Shaping an antibody Fv against a plasmid maintenance system killer protein

The target, a plasmid maintenance system killer protein from Arcicella: MIVEFISEELLNLYVGNQKGKPKFQESVLRQYRKVIDLMLSVESIADLRQFKSLNLHALERELVGKFAVRVNMKYRIVFSLIEDEIQIEGILVEDLTDYH

The starting antibody Fv: VH: DVQLQESGPSLVKPSQTLSLTCSVTGDSKSSLELSWIRKFPGNRLEYMGYVDSFGEAYYNPSLKSRISITRDTSKNQYYLDLNSVTTEDTATYYCANRMGRYWGQGTLVTVSA VL: DIVLTQSPATLSVTPGNSVSLSCRASQSIGNNLHWYQQKSHESPRLLIKYTSKLESGIPSRFSGSGSGTDFTLSINSVETEDFGMYFCQQRFIIQVTFGGGTKLEIK

Predicted starting complex, target first:
């Protein structure tokens, strides 16, 4: 699937070009990159949902229209969908954050 | 099949708000992710932002303090408001879907005293 | 910001010859590079999405290639209707940017 990033910071975490003091442990970043690589390799959201360990789910309230997948026991990736008309073409990565 | 058309004033005075409407026809869903793009004199294109199918807007950081993109799904219309314009905001304004398949014809807006 | 640099600024070609237009990104954008054509007094027209995917209705003489930071739009056997401006665009990050354009003109 197509993957896009909401910020240059999130892109830099994926490519390994982060600046300044590390915000995340390397184990978190390794898993973040693995999940992004998986998103790139699948053809649809339905394919991604088959990976039960990701715990793919829709978010609610002020985050309606957004989704989350698990990075580890503490962190998740928050994302929205890239639509071509009514077809889902990809994922917009919006945050790497804890489960609060 | 899907058609977009910009409408609004062609002349705006400095310090005023530029307000444009994009009307969408031929799309029964009223759910396009709709972008605004402008072309300056000299053929430079600038992406201004878009509103998603849930009504959440995403803006070019250079415009974030002055721009608002909204929609009315009942009218299948999308709106651009650009506050505190200057002569540097003179451009041809386009609406387009996020993927860039459908474009309006463009409307020239001149900012002049 | 991700800056896109297009070259050349102007390209003169005799109809029937082939050309290549260059777009270079200031950092890797994977394959997230899109090409538009804009003729005088017309709106932009999407030609190529995601580096090499030809948009529906675009003639097969248009093709795209590249990856990372270096991208090319190729026109095989230029026709008279192909003259105009060509822009590259990235939307790999939300701050979408366009290249400065290449003007394709008759020699």
């Amino acid at each position: 699937m197509i993957v896009e990033f909401i910020s240059e910071e999130l892109l830099n975490l994926y490519v390994g070009n982060q600046k300044g003091k590390p915000k995340f442990q390397e184990s978190v970043l390794r898993q973040y990159r693995k999940v992004i690589d998986l998103m790139l390799s699948v053809e649809s959201i339905a394919d991604l949902r088959q990976f039960k360990s990701l715990n793919l789910h829709a978010l609610e309230r002020e985050l309606v229209g957004k989704f989350a997948v698990r990075v580890n026991m503490k962190y998740r990736i928050v994302f929205s969908l890239i639509e071509d008309e009514i077809q889902i073409e990809g994922i917009l990565v919006e945050d790497l954050t804890d489960y609060h | 099949d899907v058609q977009l058309q910009e409408s609004g004033p062609s002349l705006v005075k400095p310090s005023q708000t530029l307000s444009l409407t994009c009307s969408v026809t031929g799309d029964s869903k009223s759910s396009l992710e709709l972008s605004w793009i402008r072309k300056f004199p000299g053929n430079r294109l600038e992406y201004m932002g878009y509103v998603d199918s849930f009504g959440e807007a995403y803006y070019n950081p250079s415009l974030k303090s002055r721009i608002s993109i909204t929609r009315d799904t009942s009218k299948n219309q999308y709106y651009l408001d650009l506050n505190s314009v200057t002569t540097e905001d003179t451009a041809t304004y386009y609406c387009a879907n996020r993927m860039g398949r459908y474009w309006g014809q463009g409307t020239l807006v001149t900012v002049s005293a | 910001d991700i800056v896109l640099t297009q070259s050349p600024a102007t390209l003169s070609v005799t109809p029937g010859n082939s050309v290549s237009l260059s777009c270079r990104a200031s950092q890797s954008i994977g394959n997230n590079l899109h090409w538009y054509q804009q003729k005088s007094h017309e709106s932009p027209r999407l030609l190529i999405k995601y580096t090499s995917k030809l948009e529906s209705g675009i003639p097969s003489r248009f093709s795209g290639s590249g990856s990372g930071t270096d991208f090319t739009l190729s026109i095989n056997s230029v026709e008279t209707e192909d003259f105009g401006m060509y822009f590259c665009q990235q939307r790999f990050i939300i701050q979408v940017t366009f290249g400065g354009g290449t003007k394709l003109e008759i020699k």

Heavy and light chain residues carry the prefixes H: and L:, target residues have none, and numbering runs sequentially along each chain. All the complexes here are models, and every outcome is a prediction drawn from them rather than a measurement.

The site is rich in acidic residues. CDR-L3 makes backbone hydrogen bonds with the target strand at F5 and covers nearby I6 and L11. CDR-H3 offers arginines to E4, D84 and E85, while CDR-H2 meets the loop from V64 to K66. Each step starts from the baseline, the best design so far.

H:F54, in CDR-H2, rests against V64 and G65. What does H:F54R do? It comes out ahead in the prediction and becomes the baseline. The arginine still touches G65 but lies near the positive K66, so its contacts do not explain the gain. Extra positive charge may suit the acidic site as a whole.

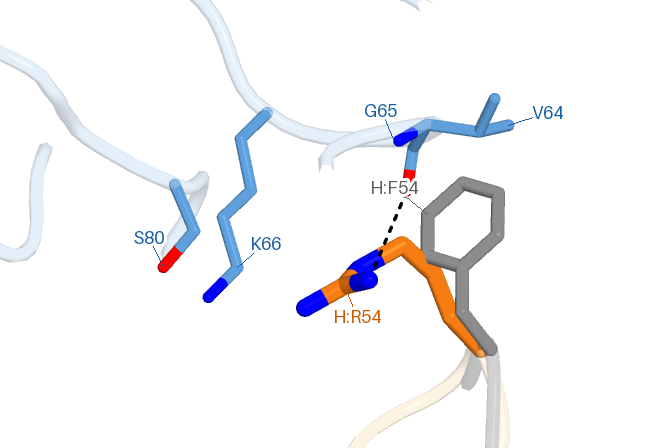
H:F54R beside V64, G65 and K66, with the old side chain gray, the new one orange and target residues blue. In every panel, a dashed line is a polar contact in that particular model; the text goes by what most predictions agree on, which may be fewer bonds.

In CDR-H3, H:Y102 hydrogen-bonds to E85, and in CDR-L3, L:I93 lies against S7, E8 and L11. How do H:Y102W and L:I93N fare together? The modelled interface deteriorates sharply. Tryptophan touches E85 without the hydrogen bond, and asparagine sits against F5 and L11. Either the lost bond or a polar amide on a hydrophobic patch could be responsible.

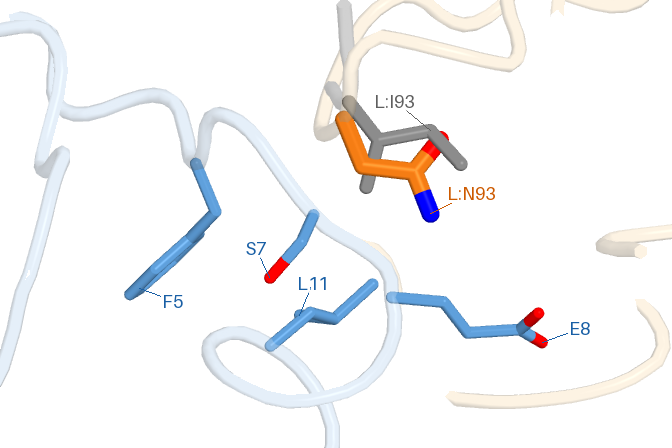
L:I93N among F5, S7, E8 and L11.

What if H:R54F restores the ring beside G65, while H:R98K replaces the CDR-H3 arginine that pairs with E4 and touches I82? This design underperforms in silico. Phenylalanine regains V64, and lysine keeps the salt bridge but leaves I82. Undoing the earlier gain may be explanation enough, so the lysine's own effect is uncertain.

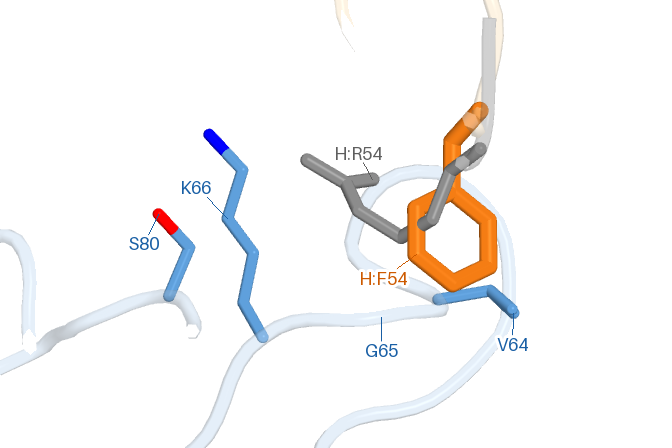
H:R54F next to V64, G65 and K66.

L:Y50, in CDR-L2, covers I2, while L:F92, in CDR-L3, contacts F5 and L11. Do L:Y50A and L:F92Y help? They are strongly disfavored by the calculation. Both positions keep their partners, but elsewhere contacts with E85 and E8 are lost as salt bridges to E89 appear. Thinner cover over I2 or an awkward new hydroxyl may contribute.

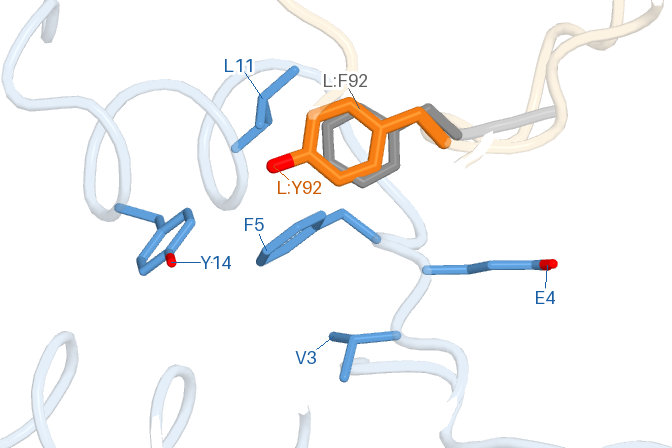
L:F92Y with F5, L11 and Y14.

H:E33, in CDR-H1, only grazes L81 and E83. What follows from pairing H:E33H with H:Y102D, which replaces the tyrosine bonded to E85? The pair is expected to reduce affinity. Neither new residue holds a lasting contact, and aspartate is plausibly unwelcome near an acidic loop.

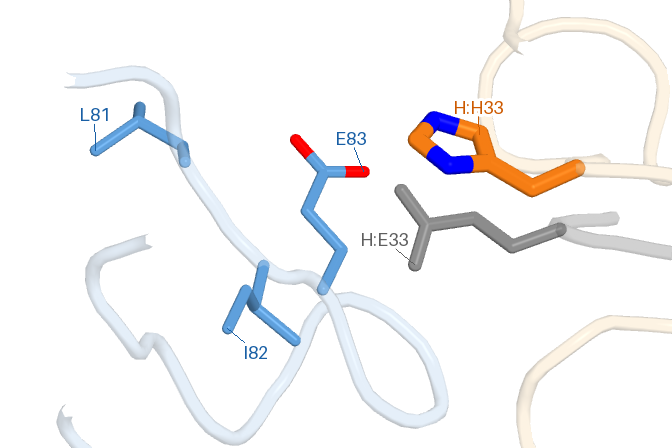
H:E33H near L81, I82 and E83.

Would a positive charge facing E85 do better, with H:Y102K joined by L:N32L at a CDR-L1 residue that hydrogen-bonds to E4? This step comes out far behind in the prediction. The binder shifts, lysine scarcely reaches E85, and leucine merely brushes F5 and L11. Giving up both hydrogen bonds for so little probably hurts.

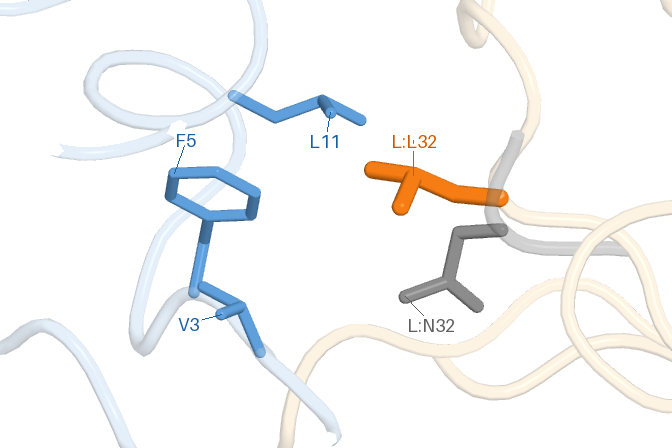
L:N32L near V3, F5 and L11, with the old binder laid onto the new pose.

In CDR-L3, L:R91 forms a salt bridge with E4, and L:F92 leans on F5 and L11. What happens when L:R91S and L:F92I shrink both? The modelled interface improves, and both changes enter the baseline. Serine hydrogen-bonds to E4, isoleucine preserves the packing and the backbone bond to F5, and L:N32 switches from E4 to the backbone of V3. The smaller pair may settle more easily against the strand.

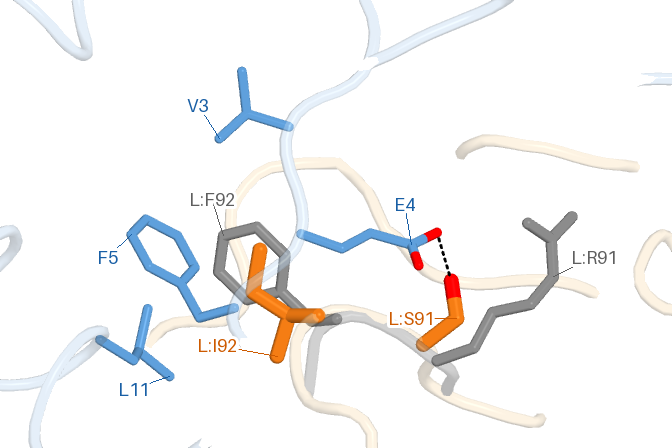
L:F92I and L:R91S alongside V3, E4, F5 and L11.

H:S53, in CDR-H2, hydrogen-bonds to E83, and L:I93 touches E8 and L11. Are the larger side chains of H:S53K and L:I93W welcome? The design underperforms badly in silico. Lysine gains a salt bridge to E83 and tryptophan spreads onto F5 and S7, but H:Y58 loses L92 and E94. The bulky ring may be displacing other parts of the interface.

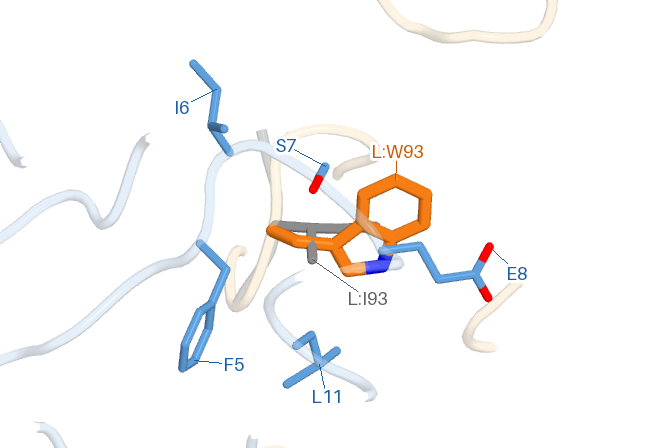
L:I93W against F5, S7, E8 and L11.

H:R54 now touches G65 and bonds to the backbone of V64. What about H:R54D, with L:I92V trimming the side chain on F5 and L11? The calculation disfavors the pair. Valine keeps the same partners, whereas aspartate has no stable contact and H:Y58 loses its bond to E94. A looser hold by CDR-H2 is a likely cause, though valine may share the blame.

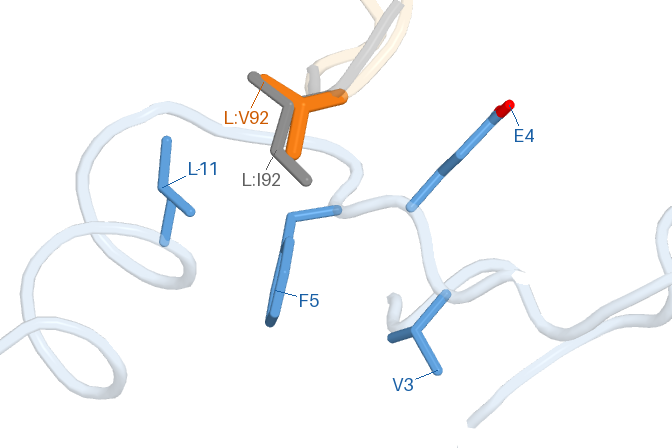
L:I92V beside F5 and L11.

H:K29, in CDR-H1, lies on I86, and H:R98 engages E4 and I82. How do H:K29R and H:R98L compare? They come out behind in the prediction. The new side chains only skim I86 and I82, respectively, and the salt bridge to E4 is gone, so both packing and charge may matter.

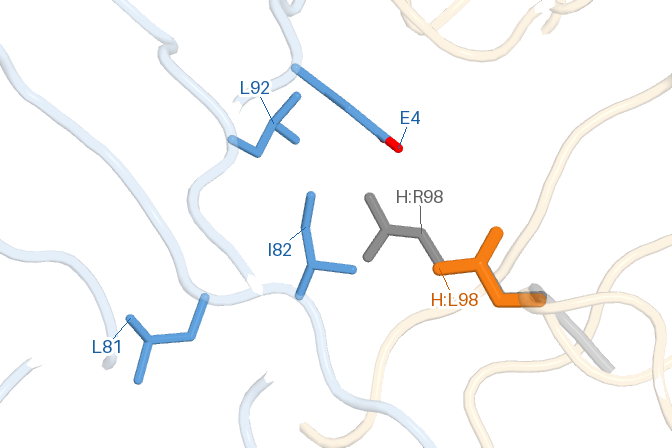
H:R98L with E4, L81 and I82.

And if H:R98D reverses the charge facing E4, while L:S28P alters a CDR-L1 residue at the fringe of L11? Affinity is expected to fall steeply. Proline makes only glancing contact with L11 and V15, and aspartate ends up near D84 and E85. Trading a salt bridge for repulsion is the likeliest reason.

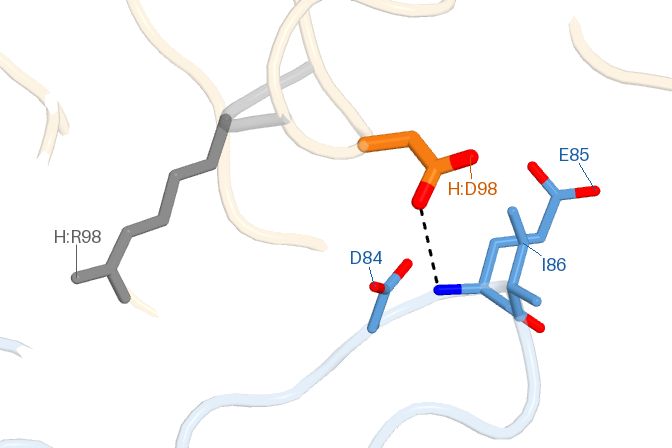
H:R98D near D84, E85 and I86, with the old binder laid onto the new pose.

H:S53 and L:S91 hydrogen-bond to E83 and E4, respectively. Do those acids prefer the positive partners supplied by H:S53K and L:S91R? The prediction is essentially level, and the baseline stays. Arginine recovers its salt bridge to E4, while lysine lies along E83 to E85 and bonds to the backbone of E85. Unless opposing effects cancel, both are tolerated, which casts suspicion on tryptophan in the earlier H:S53K and L:I93W step.

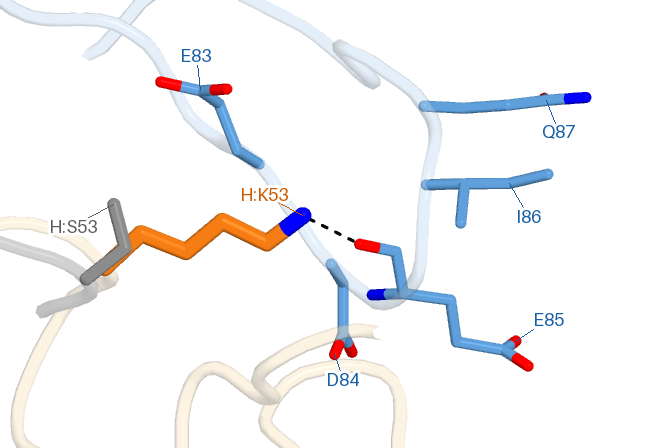
H:S53K along E83, D84 and E85.

L:I93 sits by E8 and L11, while L:S28 hardly reaches L11. What comes of L:I93R with L:S28I? The modelled interface deteriorates greatly. Arginine forms a salt bridge with E8 and isoleucine reaches V15, yet CDR-H2 loses contacts with E83, V64 and G65. As with tryptophan, a larger residue at L:93 may gain locally at the heavy chain's expense.

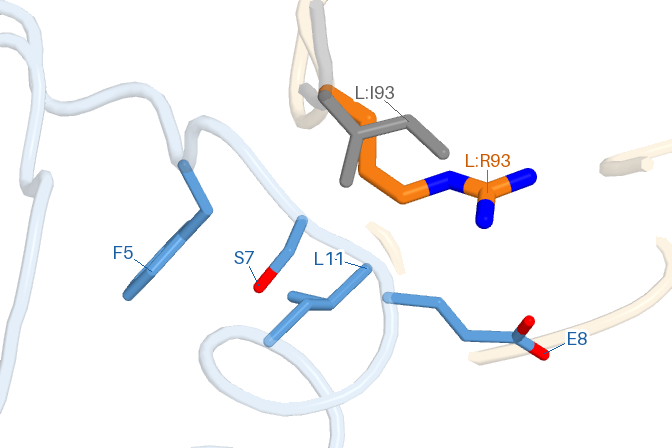
L:I93R among F5, S7, E8 and L11.

H:R98 holds E4 and I82, and H:Y102 now just brushes E85. Where do H:R98E and H:Y102V lead? They fall far behind in the prediction, and the binder's placement is too uncertain for contacts to be read. Repulsion between glutamate and the acidic site would fit the result with H:R98D.

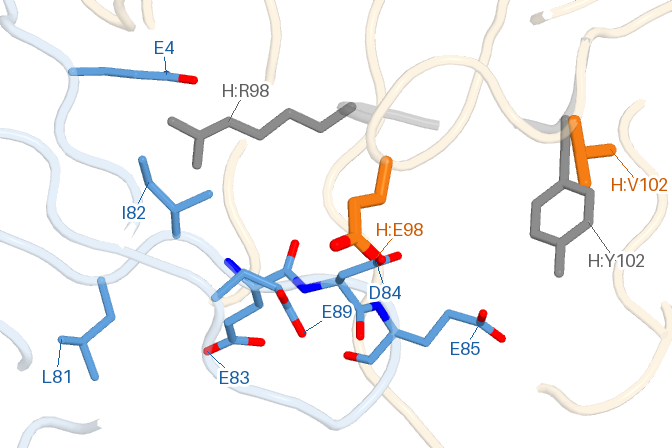
H:R98E and H:Y102V near E4, I82, D84 and E85, with the variant laid onto the earlier design's pose.

L:Y50 covers I2, and L:I94, in CDR-L3, bonds to the backbone of F5 while touching target residues I6 and L92. What do L:Y50M and L:I94S bring? The pair outperforms the baseline in silico and is kept. Methionine still covers I2, and serine retains the backbone bond and I6 but lets go of L92. Elsewhere, H:Y102 settles back onto E85 and H:R54 touches K66 despite their like charges. Flexible or smaller side chains may ease the fit, though neither change can be credited alone.

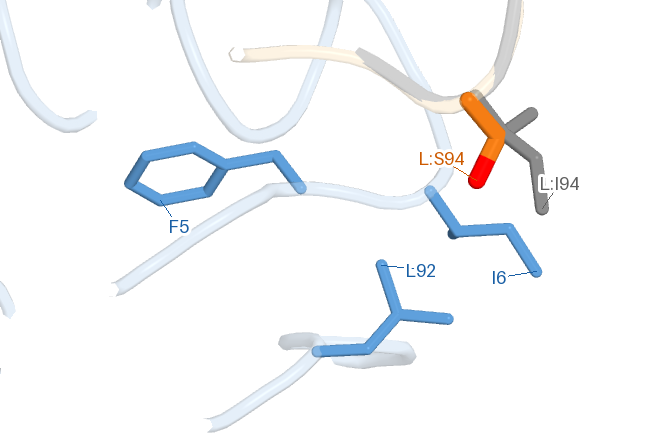
L:I94S with target residues F5, I6 and L92.

The best design overall carries H:F54R, L:Y50M, L:R91S, L:F92I and L:I94S. It comes out far ahead of the start in the prediction, with a confidently modelled interface.

Its sequence: VH: DVQLQESGPSLVKPSQTLSLTCSVTGDSKSSLELSWIRKFPGNRLEYMGYVDSRGEAYYNPSLKSRISITRDTSKNQYYLDLNSVTTEDTATYYCANRMGRYWGQGTLVTVSA VL: DIVLTQSPATLSVTPGNSVSLSCRASQSIGNNLHWYQQKSHESPRLLIKMTSKLESGIPSRFSGSGSGTDFTLSINSVETEDFGMYFCQQSIISQVTFGGGTKLEIK

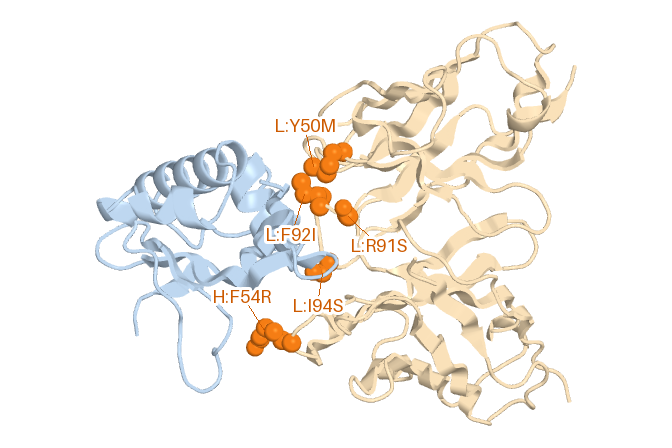
The final complex, with the target pale blue, the binder pale orange and side chains that differ from the start as orange spheres.

What, then, does this target want? The predictions favor a CDR-L3 whose backbone pairs with F5 through L:92 and L:94, with isoleucines at L:92 and L:93 covering L11. Serine suffices at L:94, serine or arginine can serve E4 from L:91, and methionine at L:50 can cover I2. On the heavy chain, they favor arginine at H:98 against E4 and I82, arginine at H:54 beside G65, and tyrosine at H:102 by E85. The salt bridges from H:R101 to D84 and H:E56 to K66, and the packing of H:Y58 on I6, appear in both starting and final designs, though those residues are never varied.

The calculations disfavor designs with acidic residues at H:54, H:98 or H:102, or with polar or bulky replacements for L:I93. These warnings rest on paired changes, so they are firmest where the pattern repeats. A new salt bridge alone does not promise better predicted binding, especially when contacts elsewhere are lost.